Student: What is the starting design, and how does it sit on its target? Here are the sequences.

Target, a PAS/PAC sensor hybrid histidine kinase from Caballeronia, possibly a single domain of it: MVRVLVVDDEPAIADSLSIILKDAGYEVASAADGRSALAMATEWRPDIILSDLTMPRMGGEELLRRLKRTHALAHVPMIAMSALAPRAGLGFAGFLQKPFSILAMLKLIKKTAS

Starting antibody Fv: VH: QVQLQESGPGLVKPSETLSLTCTVSGGSIFYYYLSWVRQPPGKGLEWIGYILGGVLTNYNPSLKSRLTISVDMSKSQFSLTLSSATAADTAVYYCAREGDDLPAQVFDYWGQGTLVTVSS VL: DIVMTQSPLSLPVTPGEPASISCRSSQSLLDDFGDSLLAWYLQKPGQSPQLLIYLASNRLSGVPDRFSGSGSGTDFTLKISRVEAEDVGVYYCMQSLQLPYTFGQGTRLEIK

A model of the two together, with the target as the first chain:
């Protein structure tokens, strides 16, 4: 079962995405910021991270940097959720421009997991 | 305010296990890289290793076979053990934590350091 | 391992005059984000190291503005515009681009 870590500082969004992903057959955990996400990933070992870019303490770009520098987590693809595209060349596996459809999200996650 | 303090025996016999504990107050220990760094007398600094999330460890390859870093959540402590100690392990040992909001892996908080001597 | 080489190893300075410390890495410290993962620490006599500069040029809050860091890739410099007595100690550069993290040998700054 593919594990998806959802990272968003808005609980209603994180809860809604978690429900949708669980219904689609994914195992899901959530974190409220990049700092918490990084710590959780060391133990839970997600297969994919779906993360907002703008968050307190540690945003999504810094989270990507930390994942790449942590050898046990460097292979985990990260999909950005954002109103604006992330900077080119940083190494996000994909991007969901807000507002995005559930279908677009599920297609991108399925593509990234394969 | 985050404060770190090392504790443990100052004298260790050769072939025995060197064991130190760092107590962290005024800050979280699970969400940050927690590191050990040592400095032999009169010499430079050597990174020993870190732990993140209470479970993910990375050790300096020069020490990896003898080294364990662990966390005790209930005591807000993390610990270092280095088995089969030799005189080359004589050093001041520092614990350190990364900064709260810095965009880089750097050591913003340091303990005071504790000298461990490995000698008969 | 990335080797960090500092020069000079000993730096006697007259108070009020500038000082410059060089750090060279055996490999580029530039990451995918365009930042050089190089930090500077000061260890004052009898004290633990303290962070001064991160990402080659960013001063930690509370560090006096007479300290400045520069450089990118493999060549880095720490400058002190006007040395004060409290600046005495050993300066270390450290790379955090790849494990194991490594320090330079240290530069001992002393007042003439």
């Amino acid at each position: 079962m593919v594990r998806v870590l959802v990272v968003d500082d808005e609980p209603a969004i994180a809860d809604s995405l978690s429900i949708i992903l669980k219904d689609a057959g994914y195992e899901v955990a959530s974190a409220a910021d990049g700092r918490s996400a990084l710590a959780m990933a060391t133990e839970w070992r997600p297969d994919i991270i779906l993360s907002d870019l703008t968050m307190p303490r540690m945003g999504g770009e810094e989270l990507l940097r930390r994942l790449k520098r942590t050898h046990a987590l460097a292979h985990v693809p990260m999909i950005a959720m954002s109103a604006l595209a992330p900077r080119a060349g940083l190494g996000f596996a994909g991007f969901l421009q807000k507002p995005f459809s559930i279908l677009a999200m599920l297609k991108l996650i399925k593509k990234t997991a394969s | 305010q985050v404060q770190l303090q090392e504790s443990g025996p100052g004298l260790v016999k050769p072939s025995e296990t060197l064991s130190l504990t760092c107590t962290v107050s005024g800050g979280s220990i699970f969400y940050y890289y927690l590191s050990w760094v040592r400095q032999p007398p009169g010499k430079g600094l050597e990174w020993i290793g870190y732990i993140l999330g209470g479970v993910l460890t990375n050790y300096n390859p020069s020490l990896k076979s003898r080294l364990t870093i662990s966390v005790d959540m209930s005591k807000s402590q993390f610990s270092l053990t280095l088995s089969s100690a030799t005189a080359a392990d004589t050093a001041v040992y520092y614990c350190a934590r990364e900064g709260d909001d810095l965009p880089a892996q750097v050591f913003d908080y340091w303990g005071q350091g504790t000298l461990v001597t490995v000698s008969s | 391992d990335i080797v960090m080489t500092q020069s000079p190893l000993s730096l006697p300075v007259t108070p009020g005059e500038p000082a410059s410390i060089s750090c060279r890495s055996s490999q580029s410290l530039l990451d995918d984000f365009g930042d050089s993962l190089l930090a500077w620490y000061l260890q004052k006599p009898g004290q633990s190291p303290q962070l001064l500069i991160y990402l080659a040029s960013n001063r930690l809050s509370g560090v006096p503005d007479r300290f400045s860091g520069s450089g990118s890739g493999t060549d880095f410099t720490l400058k002190i515009s006007r040395v004060e007595a409290e600046d005495v100690g050993v300066y270390y550069c450290m790379q955090s681009l790849q494990l194991p993290y490594t320090f330079g040998q240290g530069t001992r700054l002393e007042i003439k």

Tutor: All structures and binding effects here come from computational prediction, not from experiment. Numbering runs sequentially along each chain; residues marked heavy or light are the antibody's, and the rest are the target's.

The heavy chain covers a helical stretch from R35 to E43, and heavy E98 forms salt bridges with R35 and R66. The light chain's first loop meets another helical stretch: light D31 and light D35 pair with R65, light D32 pairs with K68, and light F33 rests against E61, L64, R65 and L90.

Student: The first round combines heavy G53→S, heavy P103→Y and light F33→Y. Would that hurt the binder's grip?

Tutor: Yes, predicted binding weakens greatly. Heavy G53 originally grazes A39 and T42, heavy P103 grazes E62 and R65, and light F33 has a partly hydrophobic seat. Each substitution adds bulk, and replacing glycine or proline can reshape a loop. The variant has no reliable placement, though, so I cannot single out a cause.

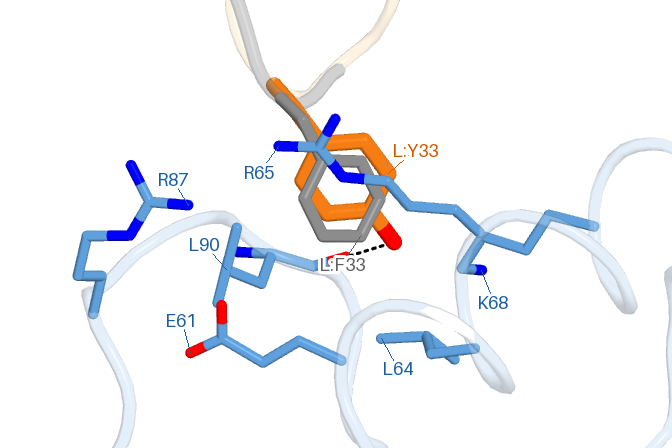
Light F33→Y near target E61, L64, R65 and L90, with the old side chain gray, the new one orange and target residues blue. In every panel, a dashed line is a polar contact in that particular model; only those that persist from model to model count as bonds in the text.

Student: Would heavy Y31→E be a predicted step backward?

Tutor: No, a step forward, and it becomes the running best. The tyrosine in this first heavy loop lies against R35, S36 and A39, with a backbone hydrogen bond to R35. Glutamate gives up that bond but still touches R35 and A39, hydrogen-bonds to S36 and forms a salt bridge with R57. A negative charge probably suits this arginine-flanked spot better than a ring does.

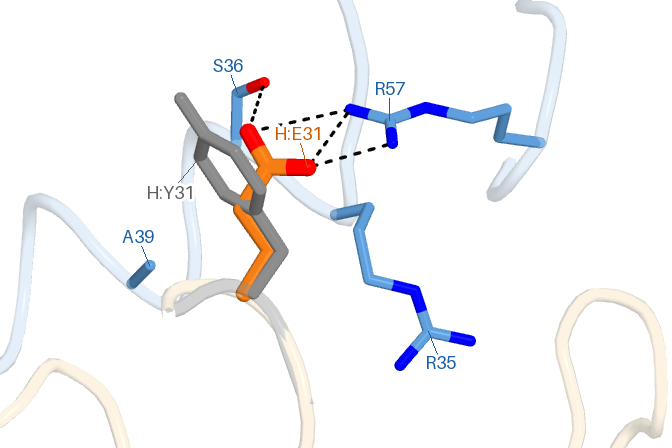
Heavy Y31→E with target R35, S36, A39 and R57.

Student: Describe the predicted binding consequence of heavy G99→Y.

Tutor: None. Glycine and tyrosine alike only skim R35 from the third heavy loop, so the ring finds little to do. Light F33 gains a backbone hydrogen bond to R87 without evident benefit, and heavy G99 stays.

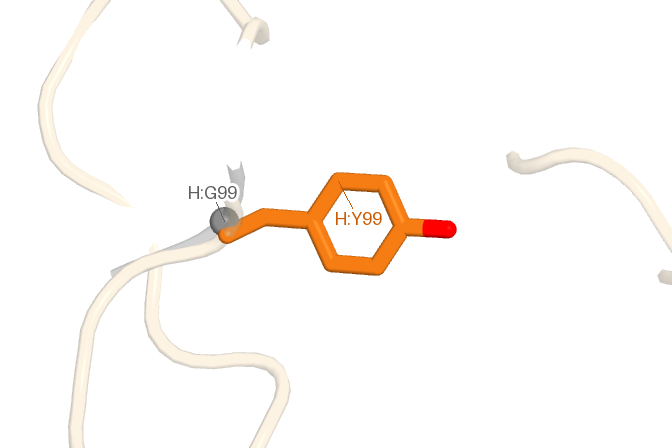
Heavy G99→Y, with no target residue near enough to draw.

Student: Does heavy E98→Q improve complementarity in the modelled interface?

Tutor: No, predicted binding worsens sharply. Glutamate bridges R35 and R66, tying together both helical stretches. Glutamine has nearly the same shape but no charge, and the complex no longer settles into a dependable arrangement. That suggests the charge itself matters.

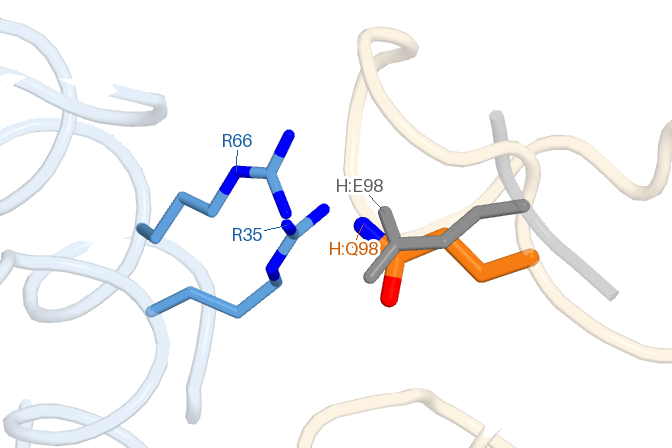
Heavy E98→Q with target R35 and R66.

Student: How is a variant with heavy P103→R, heavy A104→E and light F33→L expected to bind, compared with the running best?

Tutor: Much more weakly, by the prediction. Heavy P103 and heavy A104 lie at the fringe of E62, near R65 and R66 respectively. The substitutions put long, charged side chains among those charges, while leucine removes the flat ring of light F33. Any of these could be responsible, and the new contacts are too uncertain to read.

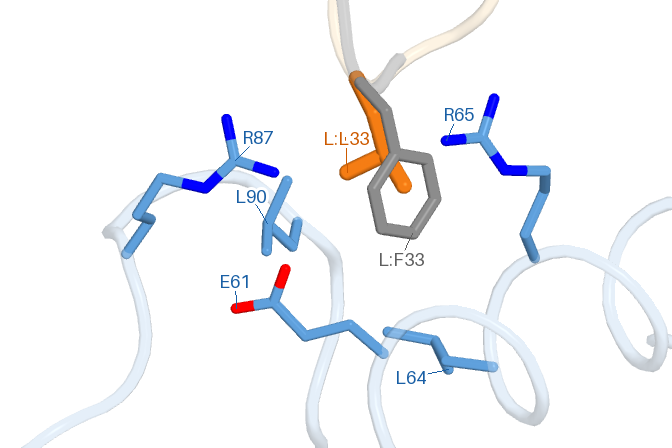
Light F33→L overlaid on the earlier design's pose, with target E61, L64, R65 and L90.

Student: Compare the variant carrying heavy Y32→H and heavy Y33→P with the running best. Which is predicted to bind more tightly?

Tutor: The running best, by far. Heavy Y32 leans on R35, while heavy Y33 touches L38 and hydrogen-bonds to T70. Histidine offers a smaller ring, and proline cannot make that side-chain bond and constrains the backbone. With no trustworthy pose for the pair, their shares of the loss are unknown.

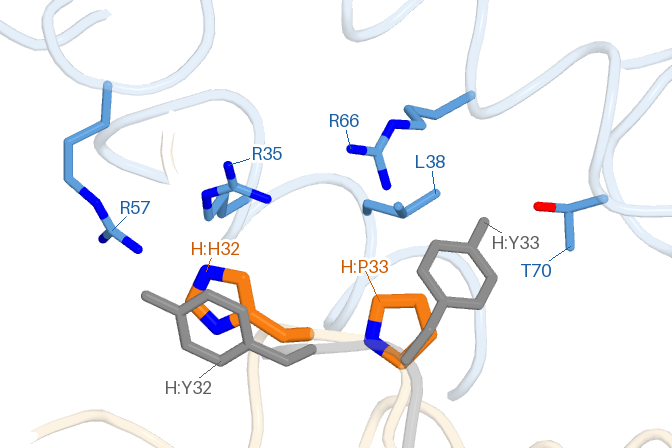
Heavy Y32→H and heavy Y33→P with target R35, L38 and T70.

Student: Would heavy V55→A with light F33→V loosen the grip?

Tutor: Yes, a large loss is predicted. Heavy V55, in the second heavy loop, covers T42 and E43, and light F33 reaches across to L64 and L90. Both replacements are shorter, so lost surface contact is a plausible cause, although the variant cannot be placed with confidence.

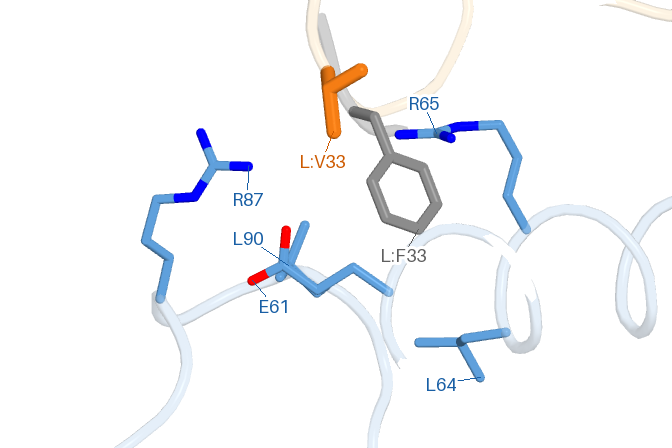
Light F33→V with target E61, L64, R65 and L90.

Student: Would heavy S28→F, heavy V55→T and heavy F107→I together be a step backward?

Tutor: No, the prediction is a step forward, and all three join heavy Y31→E in the running best. Heavy positions 28 and 107 make no lasting target contact before or after. Threonine at heavy 55, valine's polar look-alike, keeps the contact with E43 but loses T42. Elsewhere, R69 gains hydrogen bonds from light Y101 and the backbone of light S96. The binder may be seated a little differently, but no single substitution can take the credit.

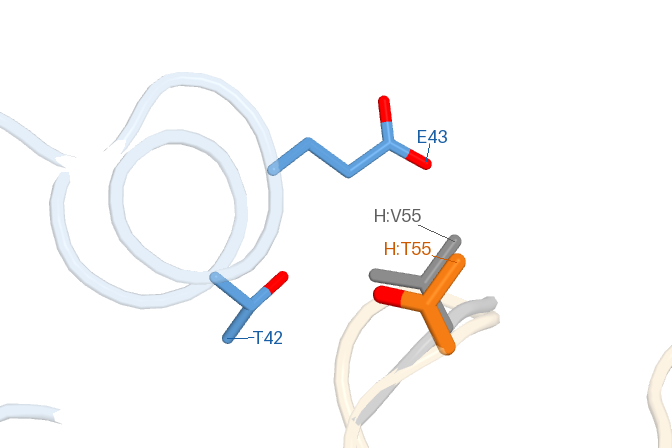
Heavy V55→T with target T42 and E43.

Student: What is the predicted consequence of heavy E98→F, light F33→Y and light D35→R?

Tutor: Decline, and a steep one. Phenylalanine cannot replace the salt bridges from heavy E98 to R35 and R66, and arginine at light 35 puts a positive charge where aspartate pairs with R65. Light F33 also acquires a hydroxyl near L64 and L90. No credible pose emerges; I suspect the charge changes, but cannot separate them from the rest.

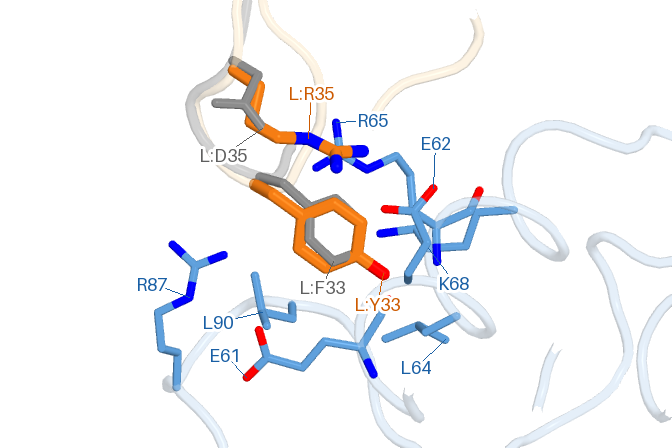
Light F33→Y and light D35→R overlaid on the earlier design's pose, with target L64, R65 and L90.

Student: Do heavy L52→G, light F33→H and light L37→M improve the modelled fit?

Tutor: No, predicted binding is far worse. Glycine removes the side chain that heavy L52 lays against L38 and T42, and histidine makes light 33 more polar beside L64 and L90. Light L37 by now only brushes R65 and R69. Losing hydrophobic contact could explain it, but the variant's position is unresolved.

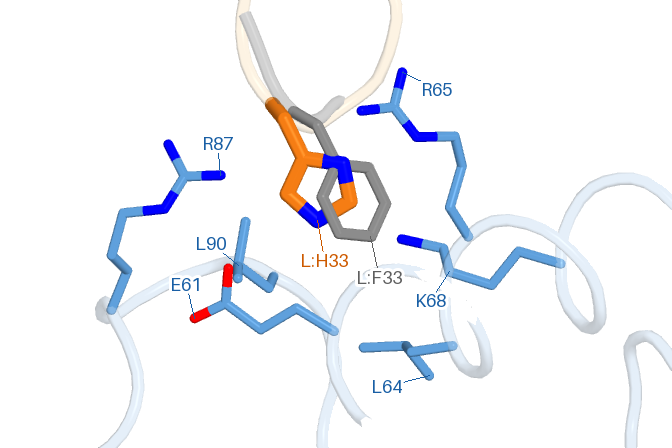
Light F33→H overlaid on the earlier design's pose, with target L64, R65 and L90.

Student: Describe how light S36→N is expected to bind relative to the running best.

Tutor: About equally well, in the prediction. Although this position is in the first light loop, neither serine nor asparagine holds a contact with the target. Light F33 regains its touch on E61 to no clear effect, and the serine is kept.

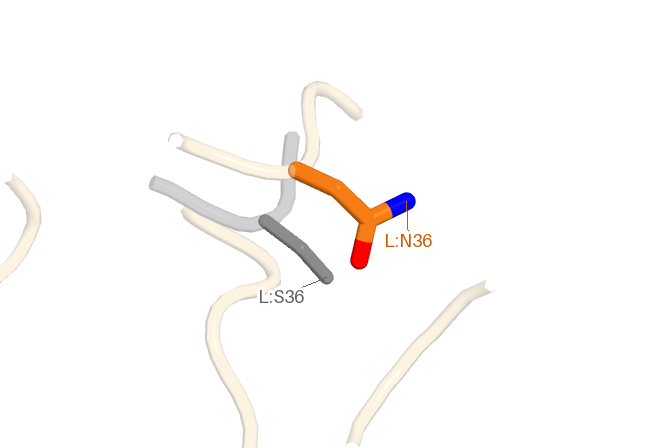
Light S36→N, with no target residue within drawing range.

Student: Which is predicted to bind more tightly, heavy E98→Y or the running best?

Tutor: The running best, by a wide margin. A tyrosine ring can stack against arginine, but here no convincing complex forms once the salt bridges to R35 and R66 are gone. Since glutamine also fares badly on its own, the missing negative charge is the simplest explanation for both.

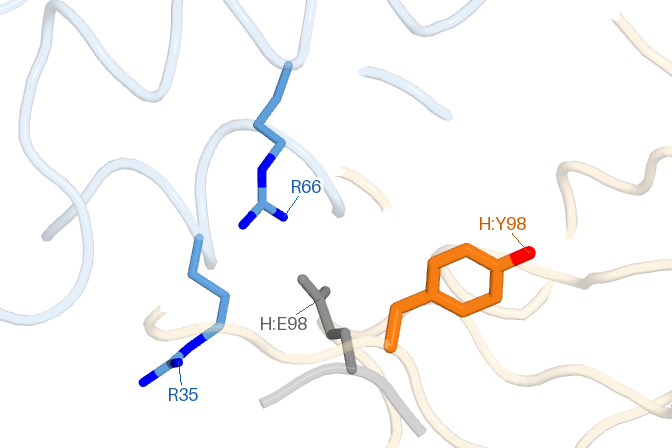
Heavy E98→Y with target R35 and R66.

Student: Would heavy L56→R, heavy L102→K and light Y101→R hurt the grip?

Tutor: Yes, binding is predicted to weaken drastically. Before the change, heavy L56 sits against T42 and T70, heavy L102 bonds to R66 through its backbone, and light Y101 hydrogen-bonds to R69. Each replacement brings positive charge toward an already basic surface. Repulsion is a reasonable guess, though there is no dependable structure to check it against.

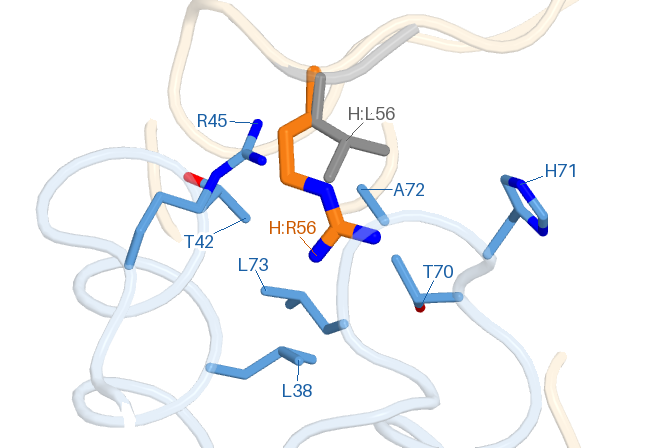
Heavy L56→R overlaid on the earlier design's pose, with target T42, T70 and their neighbours.

Student: Would light L37→I with light L55→P be a step backward?

Tutor: No, a predicted step forward, and both enter the running best. Light 37 goes from brushing R65 and R69 to brushing only R65, and light 55, in the second light loop, loses its faint contact with R65. Heavy Y33 also lets go of L38. However, heavy A104 gains a backbone hydrogen bond to R66 and settles against R69, and light F33 meets E61. The benefit seems indirect, perhaps from the pair letting neighbouring loops sit closer.

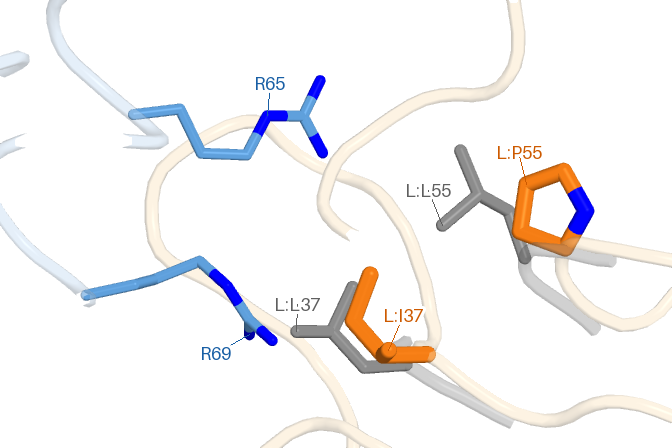
Light L37→I and light L55→P with target R65 and R69.

Student: What verdict describes the predicted consequence of light D35→K?

Tutor: Decline, a large one. Aspartate forms a salt bridge with R65, whereas lysine hardly reaches it. Heavy A104 also slips off R69, and light F33 loses its contact with K68 and its backbone bond to R87. Reversing the charge probably unsettles the surrounding interface, consistent with the earlier variant carrying arginine here.

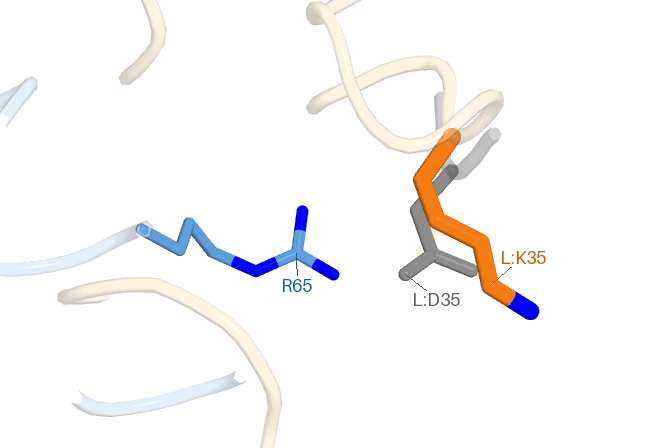
Light D35→K with target R65.

Student: Which design is best overall?

Tutor: The one carrying heavy S28→F, Y31→E, V55→T and F107→I, with light L37→I and L55→P. Its modelled interface is confident, and it is predicted to bind far better than the start.

Final design: VH: QVQLQESGPGLVKPSETLSLTCTVSGGFIFEYYLSWVRQPPGKGLEWIGYILGGTLTNYNPSLKSRLTISVDMSKSQFSLTLSSATAADTAVYYCAREGDDLPAQVIDYWGQGTLVTVSS VL: DIVMTQSPLSLPVTPGEPASISCRSSQSLLDDFGDSILAWYLQKPGQSPQLLIYPASNRLSGVPDRFSGSGSGTDFTLKISRVEAEDVGVYYCMQSLQLPYTFGQGTRLEIK

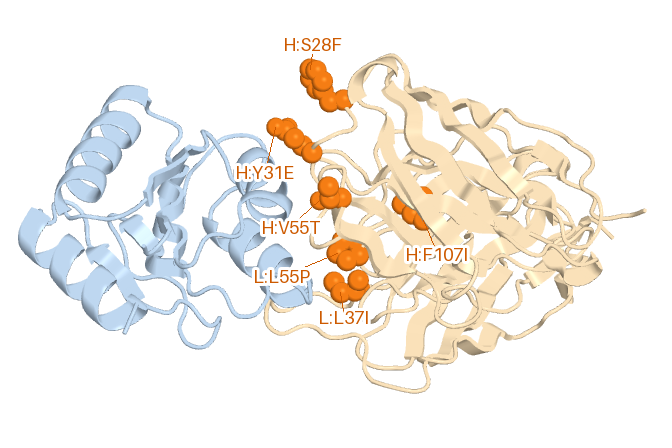
The whole final complex, with the target pale blue, the binder pale orange and side chains that differ from the start as orange spheres.

Student: So what does this target want from a binder?

Tutor: The predictions favor acidic side chains facing its basic residues. The clearest evidence, from single substitutions, is for glutamate at heavy 98 between R35 and R66, aspartate at light 35 against R65, and glutamate at heavy 31 reaching R57. Light D31 and light D32 extend that pattern to R65 and K68, though neither is varied.

They also favor keeping the rings of heavy Y32 at R35, heavy Y33 at T70, light F33 at L64 and L90, and light Y101 at R69, along with heavy L52 and heavy L56 around T42. That evidence is less direct, since these positions change only in combinations. Backbone bonds from the third heavy and light loops further hold R35, R66 and R69.

The things to avoid are neutralizing or reversing the key acids and, more tentatively, adding positive charge or trimming hydrophobic contacts.